The target is a GRAM domain-containing protein from Archaea, or possibly one domain of it. Its binding site combines β-strands with loops bearing hydrophobic side chains.

Target sequence: MHDEGNVIMEEDCSEDKLGAGYLVLTGKSLVFYTGKAKVLTFSKDMKKALEVPLQDVKSTRTEGFIIKKLVVELKDGRVYKFGVLNNKKWKDAIDGARAGTGIGAGVGHG

Starting design, a helical minibinder: QTMIEKQFEENLKFFRELAERYGSKKLERYVEKLAKNPPSMDPEEASKQMQERMEKAHRLAKEN

A model of the two together, with the target as the first chain:
């Protein structure tokens, strides 16, 4: 229970390479859990496929022509593309949480 | 296959996994209907369909 801080936003979504999962934004991190089909106890079978401290996020953006994806780029060059319902809402939430960490990640309107 | 068809297939796969995770028979039936209806090849219509389907899938997954 003393794990990730308060959840700001969470959503079932896909990631291009990791498949279907559950994306969670807290005040500290962005975490993507993957769970398997036919799981009755969701939390016991979920694994953290990705755990990114917000200070490691370089940028967020929306990309796509027909289906738009939330693109999260990390400072180490990794890029993840999430099929979320509302890209702008997610981008704003992530950028807001990044600013709240007090990290010297560029000042942007966002 | 086209980019539109590939993206629709990806969404169907996601919707099936979502239905299984929540045990949603409503979403399961919706996915069956979508699988039988080819996606529009008009980009503007395809984009609208994808948004509407995504919104409905999320709603159905959470209904009991």
């Amino acid at each position: 229970m003393h794990d990730e801080g308060n959840v700001i936003m969470e959503e079932d979504c896909s990631e291009d390479k990791l498949g279907a999962g559950y994306l969670v934004l807290t005040g500290k991190s962005l975490v993507f859990y993957t769970g398997k089909a036919k799981v009755l106890t969701f939390s016991k079978d979920m694994k953290k496929a990705l755990e990114v401290p917000l200070q490691d996020v370089k940028s967020t953006r929306t990309e796509g022509f027909i289906i738009k994806k939330l693109v999260v780029e990390l400072k180490d060059g990794r890029v993840y593309k999430f099929g979320v319902l509302n890209n702008k809402k997610w981008k704003d939430a992530i950028d807001g949480a990044r600013a709240g960490t007090g990290i010297g990640a560029g000042v942007g309107h966002g | 296959q086209t980019m539109i068809e590939k993206q629709f297939e990806e969404n169907l796969k996601f919707f099936r996994e979502l239905a299984e995770r929540y045990g949603s028979k409503k979403l399961e039936r919706y996915v069956e209907k979508l699988a039988k209806n080819p996606p529009s090849m008009d980009p503007e219509e395809a984009s609208k369909q994808m948004q509407e389907r995504m919104e409905k899938a999320h709603r159905l997954a959470k209904e009991n």

All structures, and all judgments of whether binding rose or fell, came from computation rather than measurement. Each design was compared with its parent, the best design up to that point. Mutations always refer to the binder.

## Design 1: positions 18 and 55

Leu18 to Val, in helix 1, was paired with Glu55 to Ile, in helix 3. The original residues touched target Asp12 and Leu85, respectively. The modelled complex seemed more loosely bound. Ile55 kept its contact, but Val18 only grazed Asp12, and binder Arg21 lost target Gly21. Valine may have been too short, although neither mutation was tested alone.

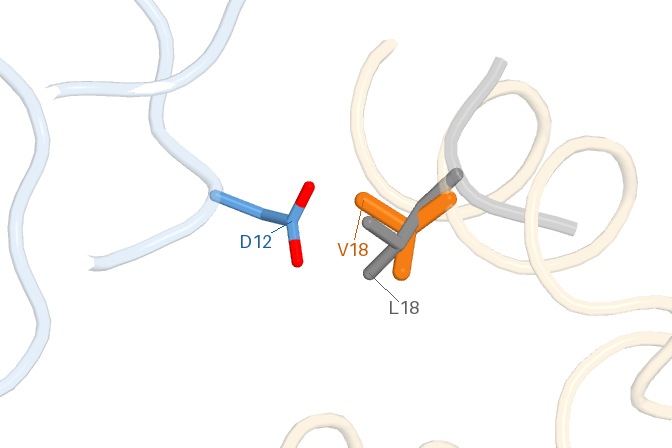
Leu18 to Val beside target Asp12, with the old side chain gray, the new one orange and target residues blue. Only one of the repeated predictions is pictured each time, with dashes for its possible hydrogen bonds; the text counts only contacts that most of the models share.

## Design 2: position 21

Arg21 to Glu replaced a helix 1 residue that formed a salt bridge with target Asp12 and hydrogen-bonded to the target Gly21 backbone. The mutation severely impaired predicted binding. No reliable pose emerged, plausibly because an acid now faced another acid.

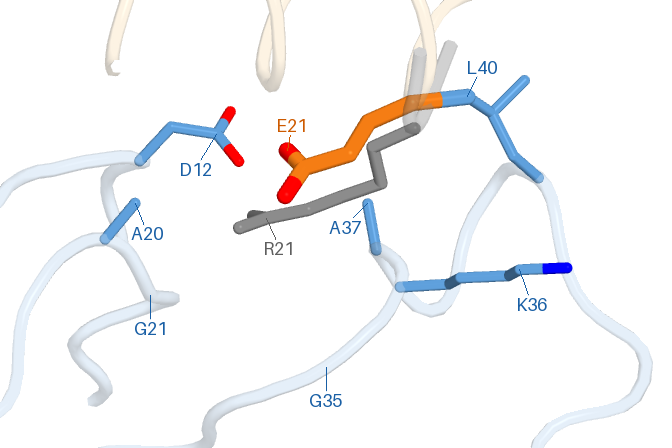
Arg21 to Glu near target Asp12, Ala20 and Gly21.

## Design 3: position 14

Phe14 to Met removed a helix 1 ring lying against target Asp12, Cys13, Ser14 and Ala20. The prediction was a much worse binder, with no dependable placement. Flexible methionine probably could not replace the broad, rigid ring.

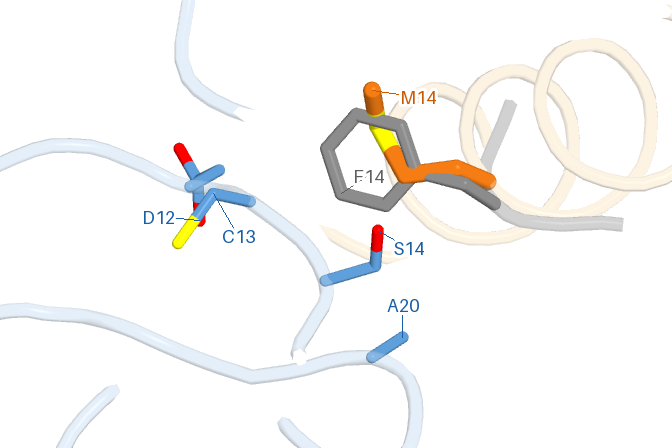
Phe14 to Met among target Asp12, Cys13, Ser14 and Ala20.

## Design 4: positions 4 and 22

Ile4 to Val and Tyr22 to Leu altered both ends of helix 1. Ile4 had touched target Ile66, and Tyr22 had hydrogen-bonded to target Asp12. Predicted affinity moved downward. Val4 still reached Ile66, while Leu22 made no lasting contact. Losing a hydrogen-bond donor beside the aspartate was a plausible cause, though not isolated.

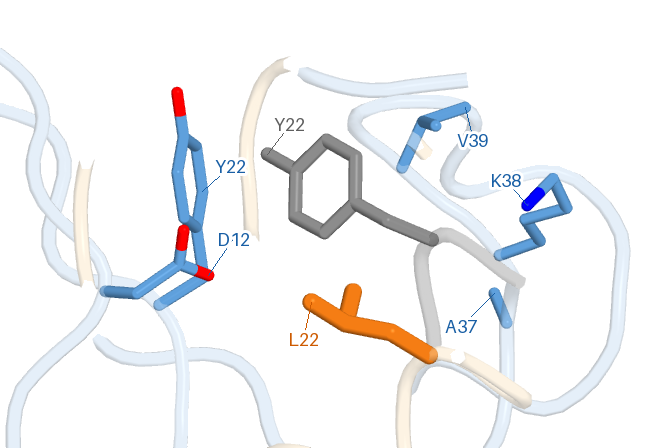
Tyr22 to Leu near target Asp12, Ala37 and Lys38.

## Design 5: position 18

Leu18 to Arg put a charge where leucine had rested against target Asp12. The modelled complex seemed far more loosely bound. Arg18 formed a salt bridge and a backbone hydrogen bond with Asp12, but binder Phe14 lost Asp12, and binder Arg21 traded target Gly21 for Gly35. Disturbing these neighbours apparently cost more than the new bonds returned.

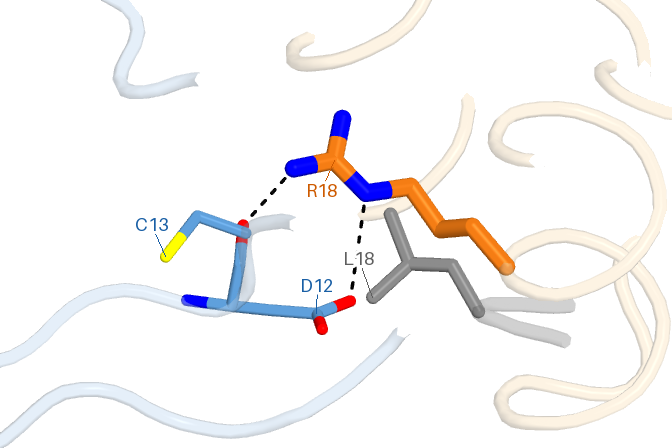
Leu18 to Arg beside target Asp12 and Cys13.

## Design 6: positions 14 and 20

Phe14 to Glu came with Glu20 to Lys. Phe14 had covered target Asp12, Cys13, Ser14 and Ala20, whereas Glu20 had no consistent partner. The pair greatly weakened predicted binding and left the pose uncertain. Given the methionine result, losing the ring could have sufficed, but Lys20 may have contributed.

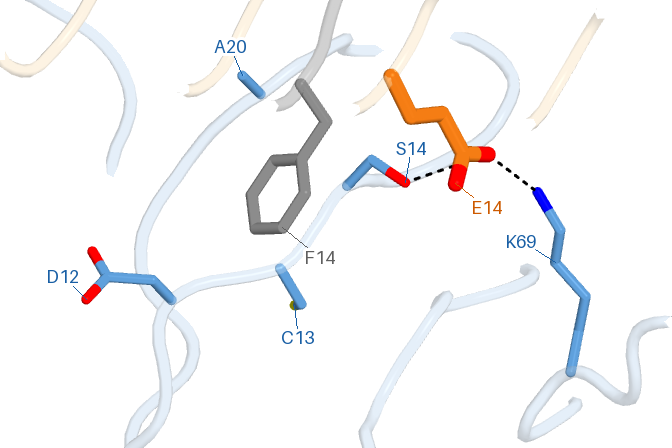
Phe14 to Glu near target Asp12, Cys13, Ser14 and Ala20.

## Design 7: position 7

Gln7 to Glu changed a helix 1 residue that lay against target Ile66 and Ile67 and hydrogen-bonded to the Ile67 backbone. The prediction was a better binder. Glu7 kept that packing and bonded to both backbones, while binder Ile4 gained target Phe65 and binder Ser47 gained Ile66. A carboxylate can accept hydrogen bonds at both oxygens, which likely suited the loop's backbone NH groups. This design became the parent.

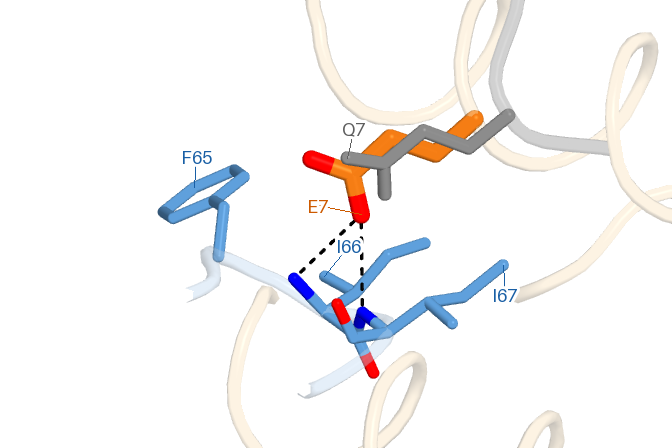
Gln7 to Glu beside target Phe65, Ile66 and Ile67.

## Design 8: position 20

Glu20 to Lys was next tried alone. In the new parent, Glu20 formed a salt bridge with target Lys38. Predicted affinity fell. Lys20 found no stable partner, and binder Arg21 lost target Met46. The charge reversal probably turned attraction into repulsion.

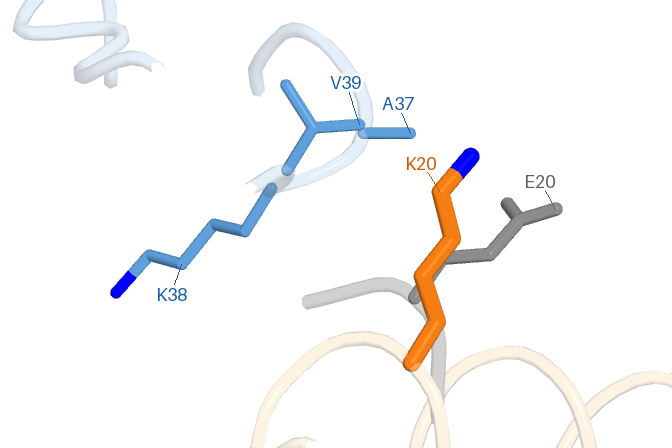
Glu20 to Lys near target Ala37, Lys38 and Val39.

## Design 9: position 54

Met54 to Phe enlarged a helix 3 residue that touched target Leu85. The modelled complex seemed much less tightly bound. Phe54 reached both Val84 and Leu85 of the target, while binder Arg21 lost target Met46. These contacts did not explain so large a drop, though the rigid ring may have fitted poorly.

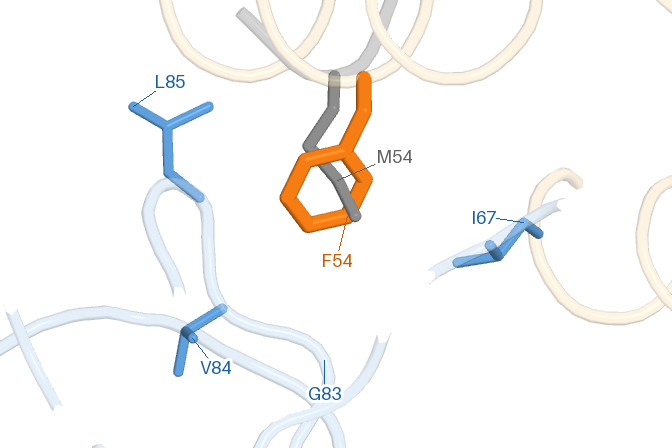
Met54 to Phe beside target Val84 and Leu85.

## Design 10: positions 17 and 22

Glu17 to Gln accompanied Tyr22 to Arg, both in helix 1. Glu17 had hydrogen-bonded to the target Ala20 backbone, and Tyr22 to target Asp12. Together they boosted predicted binding.

Gln17 kept the same contacts. Arg22 formed a salt bridge with Asp12, bonded to the target Ala37 backbone and lay against Ala37 and Leu40. Binder Arg21 also gained target Ala20, Gly21 and Gly35. Arginine's charge and reach offered a likely explanation, but the two mutations were not separated. This design became the parent, retaining Glu7.

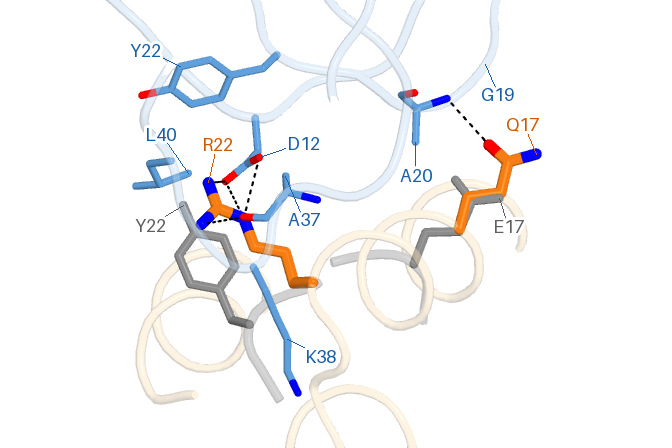
Tyr22 to Arg and Glu17 to Gln near target Asp12, Ala20, Ala37 and Leu40.

## Design 11: position 7

Glu7 to Arg replaced the acid bonded to the backbones of target Ile66 and Ile67. The prediction was a far worse binder. Arg7 still touched both residues but made neither hydrogen bond. Arginine's side chain is a donor, and this loop apparently needed an acceptor.

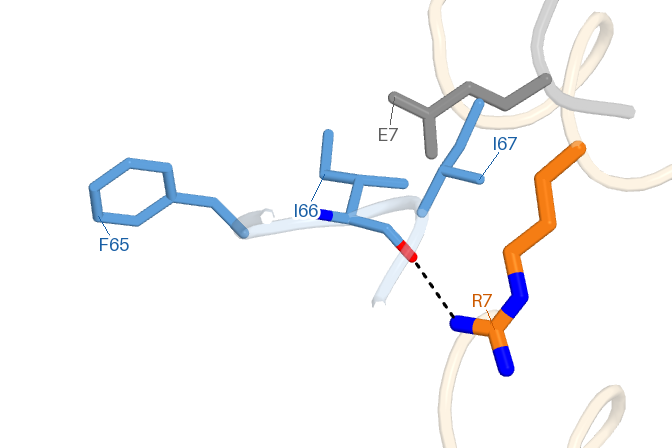
Glu7 to Arg beside target Phe65, Ile66 and Ile67.

## Design 12: positions 2 and 22

Thr2 to Ser was combined with Arg22 to Lys. Thr2 had no regular target contact, while Arg22 engaged target Asp12, Ala37 and Leu40. Predicted affinity declined. Ser2 stayed off the interface, and Lys22 kept the salt bridge but lost Ala37 and Leu40. This suggested that charge alone could not replace arginine's broad guanidinium group, although Ser2 was not ruled out.

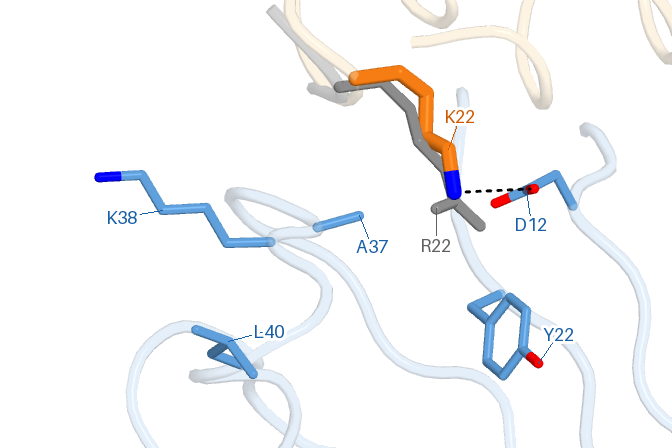
Arg22 to Lys near target Asp12, Ala37 and Leu40.

## Design 13: positions 21 and 55

Arg21 to Leu came with Glu55 to Gly. Arg21 had paired with target Asp12 and bonded to the backbones of target Gly21 and Gly35, while Glu55 only brushed target Leu85. The modelled complex seemed far looser. Leu21 touched target Gly35, Lys36 and Met46 but lost those polar links. Gly55 hardly met Leu85, and glycine may also have destabilized helix 3, so either mutation could have contributed.

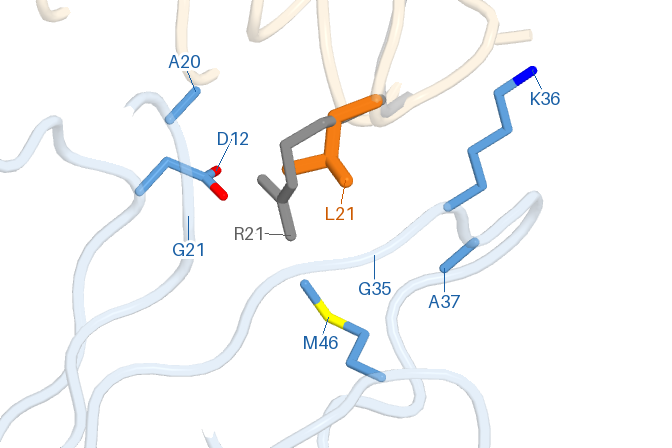
Arg21 to Leu among target Asp12, Gly35, Lys36 and Met46.

## Design 14: position 21

Arg21 to Glu was tried again in the current parent, where arginine linked target Asp12, Gly21 and Gly35. It sharply reduced predicted binding. Glu21 touched target Ala20 and Gly35 and kept a main-chain hydrogen bond with target Ala37, but lost the salt bridge and the other hydrogen bonds. Binder Arg22, also paired with Asp12, apparently could not compensate.

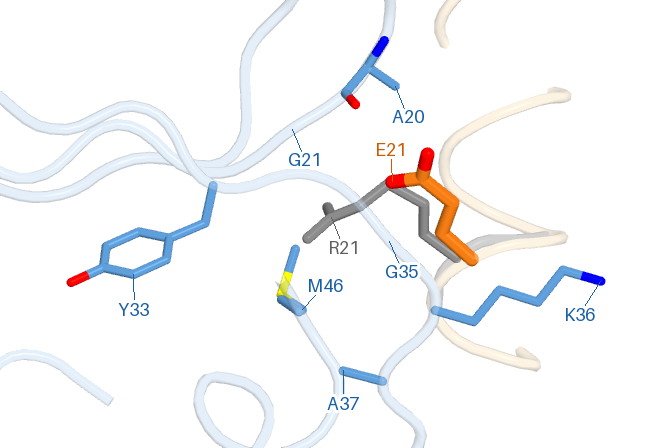
Arg21 to Glu near target Ala20, Gly21, Gly35 and Ala37.

## Design 15: positions 7 and 46

Glu7 to Asn was paired with Ala46 to Pro. Glu7 had held the backbones of target Ile66 and Ile67, and Ala46, in helix 3, had touched Ile66. The prediction was a much poorer binder with no trustworthy pose. Asparagine may have been too short, and proline may have distorted the helix; their effects could not be separated.

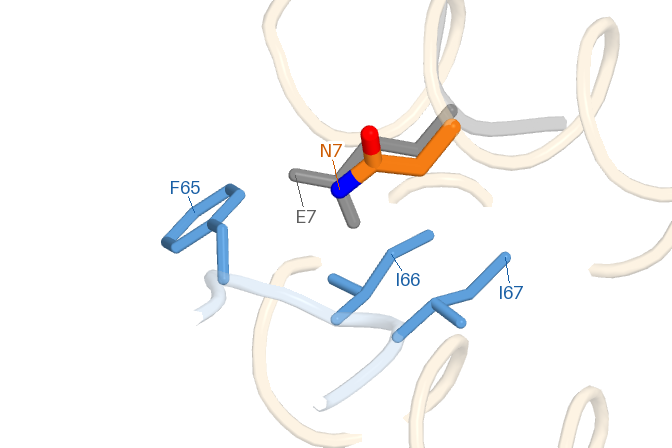
Glu7 to Asn near target Phe65, Ile66 and Ile67, with the variant superimposed on the parent's pose.

## Design 16: positions 21 and 50

Arg21 to Thr accompanied Met50 to Phe. Arg21 had anchored the polar network around target Asp12, and Met50, in helix 3, had touched target Ile67. Predicted affinity dropped steeply. Thr21 only skimmed the target. Phe50 reached Ile66 as well as Ile67, but binder Asn11 and Ala46 lost their contacts with that loop. Both the missing arginine and crowding by the ring were plausible causes.

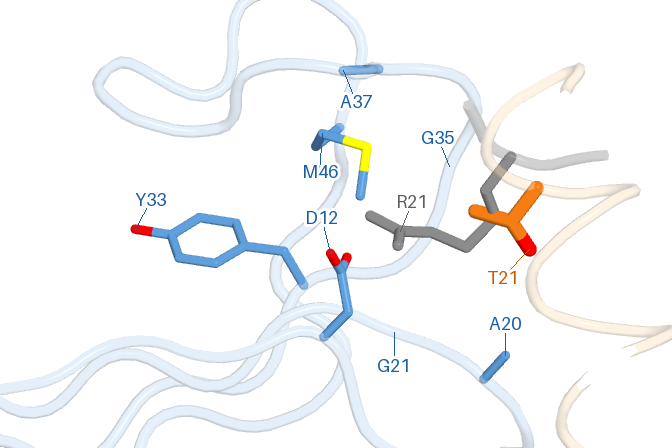
Arg21 to Thr near target Asp12, Ala20, Gly35 and Ala37.

## What the predictions favored

Design 10 was best overall, carrying Gln7 to Glu, Glu17 to Gln and Tyr22 to Arg. Its interface was modelled with confidence, and it was predicted to bind far better than the start.

Final sequence: QTMIEKEFEENLKFFRQLAERRGSKKLERYVEKLAKNPPSMDPEEASKQMQERMEKAHRLAKEN

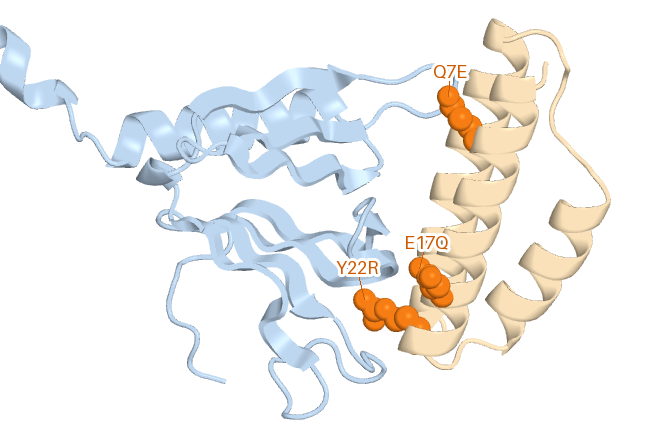
The final complex, with the target pale blue, the binder pale orange and side chains that differ from the start as orange spheres.

Around target Asp12, the predictions favored arginines at binder positions 21 and 22, each combining a salt bridge with hydrogen bonding to the target backbone. Nearby, they favored the ring of Phe14, leucine at 18 and an acid at 20, facing target Lys38. Gln17 preserved a bond to target Ala20, though its own benefit was unresolved.

At the target loop from Phe65 to Ile67, they favored a long hydrogen-bond acceptor at binder position 7, with glutamate the best tried, surrounded by nonpolar contacts from binder Ile4, Pro43, Ala46 and Met50. Against target Leu85, they preferred methionine to phenylalanine at binder position 54.

The changes to avoid, by these predictions, were removing Arg21 or Phe14, placing positive charge at 7, 18 or 20, and adding an aromatic ring at 54. An extra salt bridge or contact did not by itself make a better predicted binder.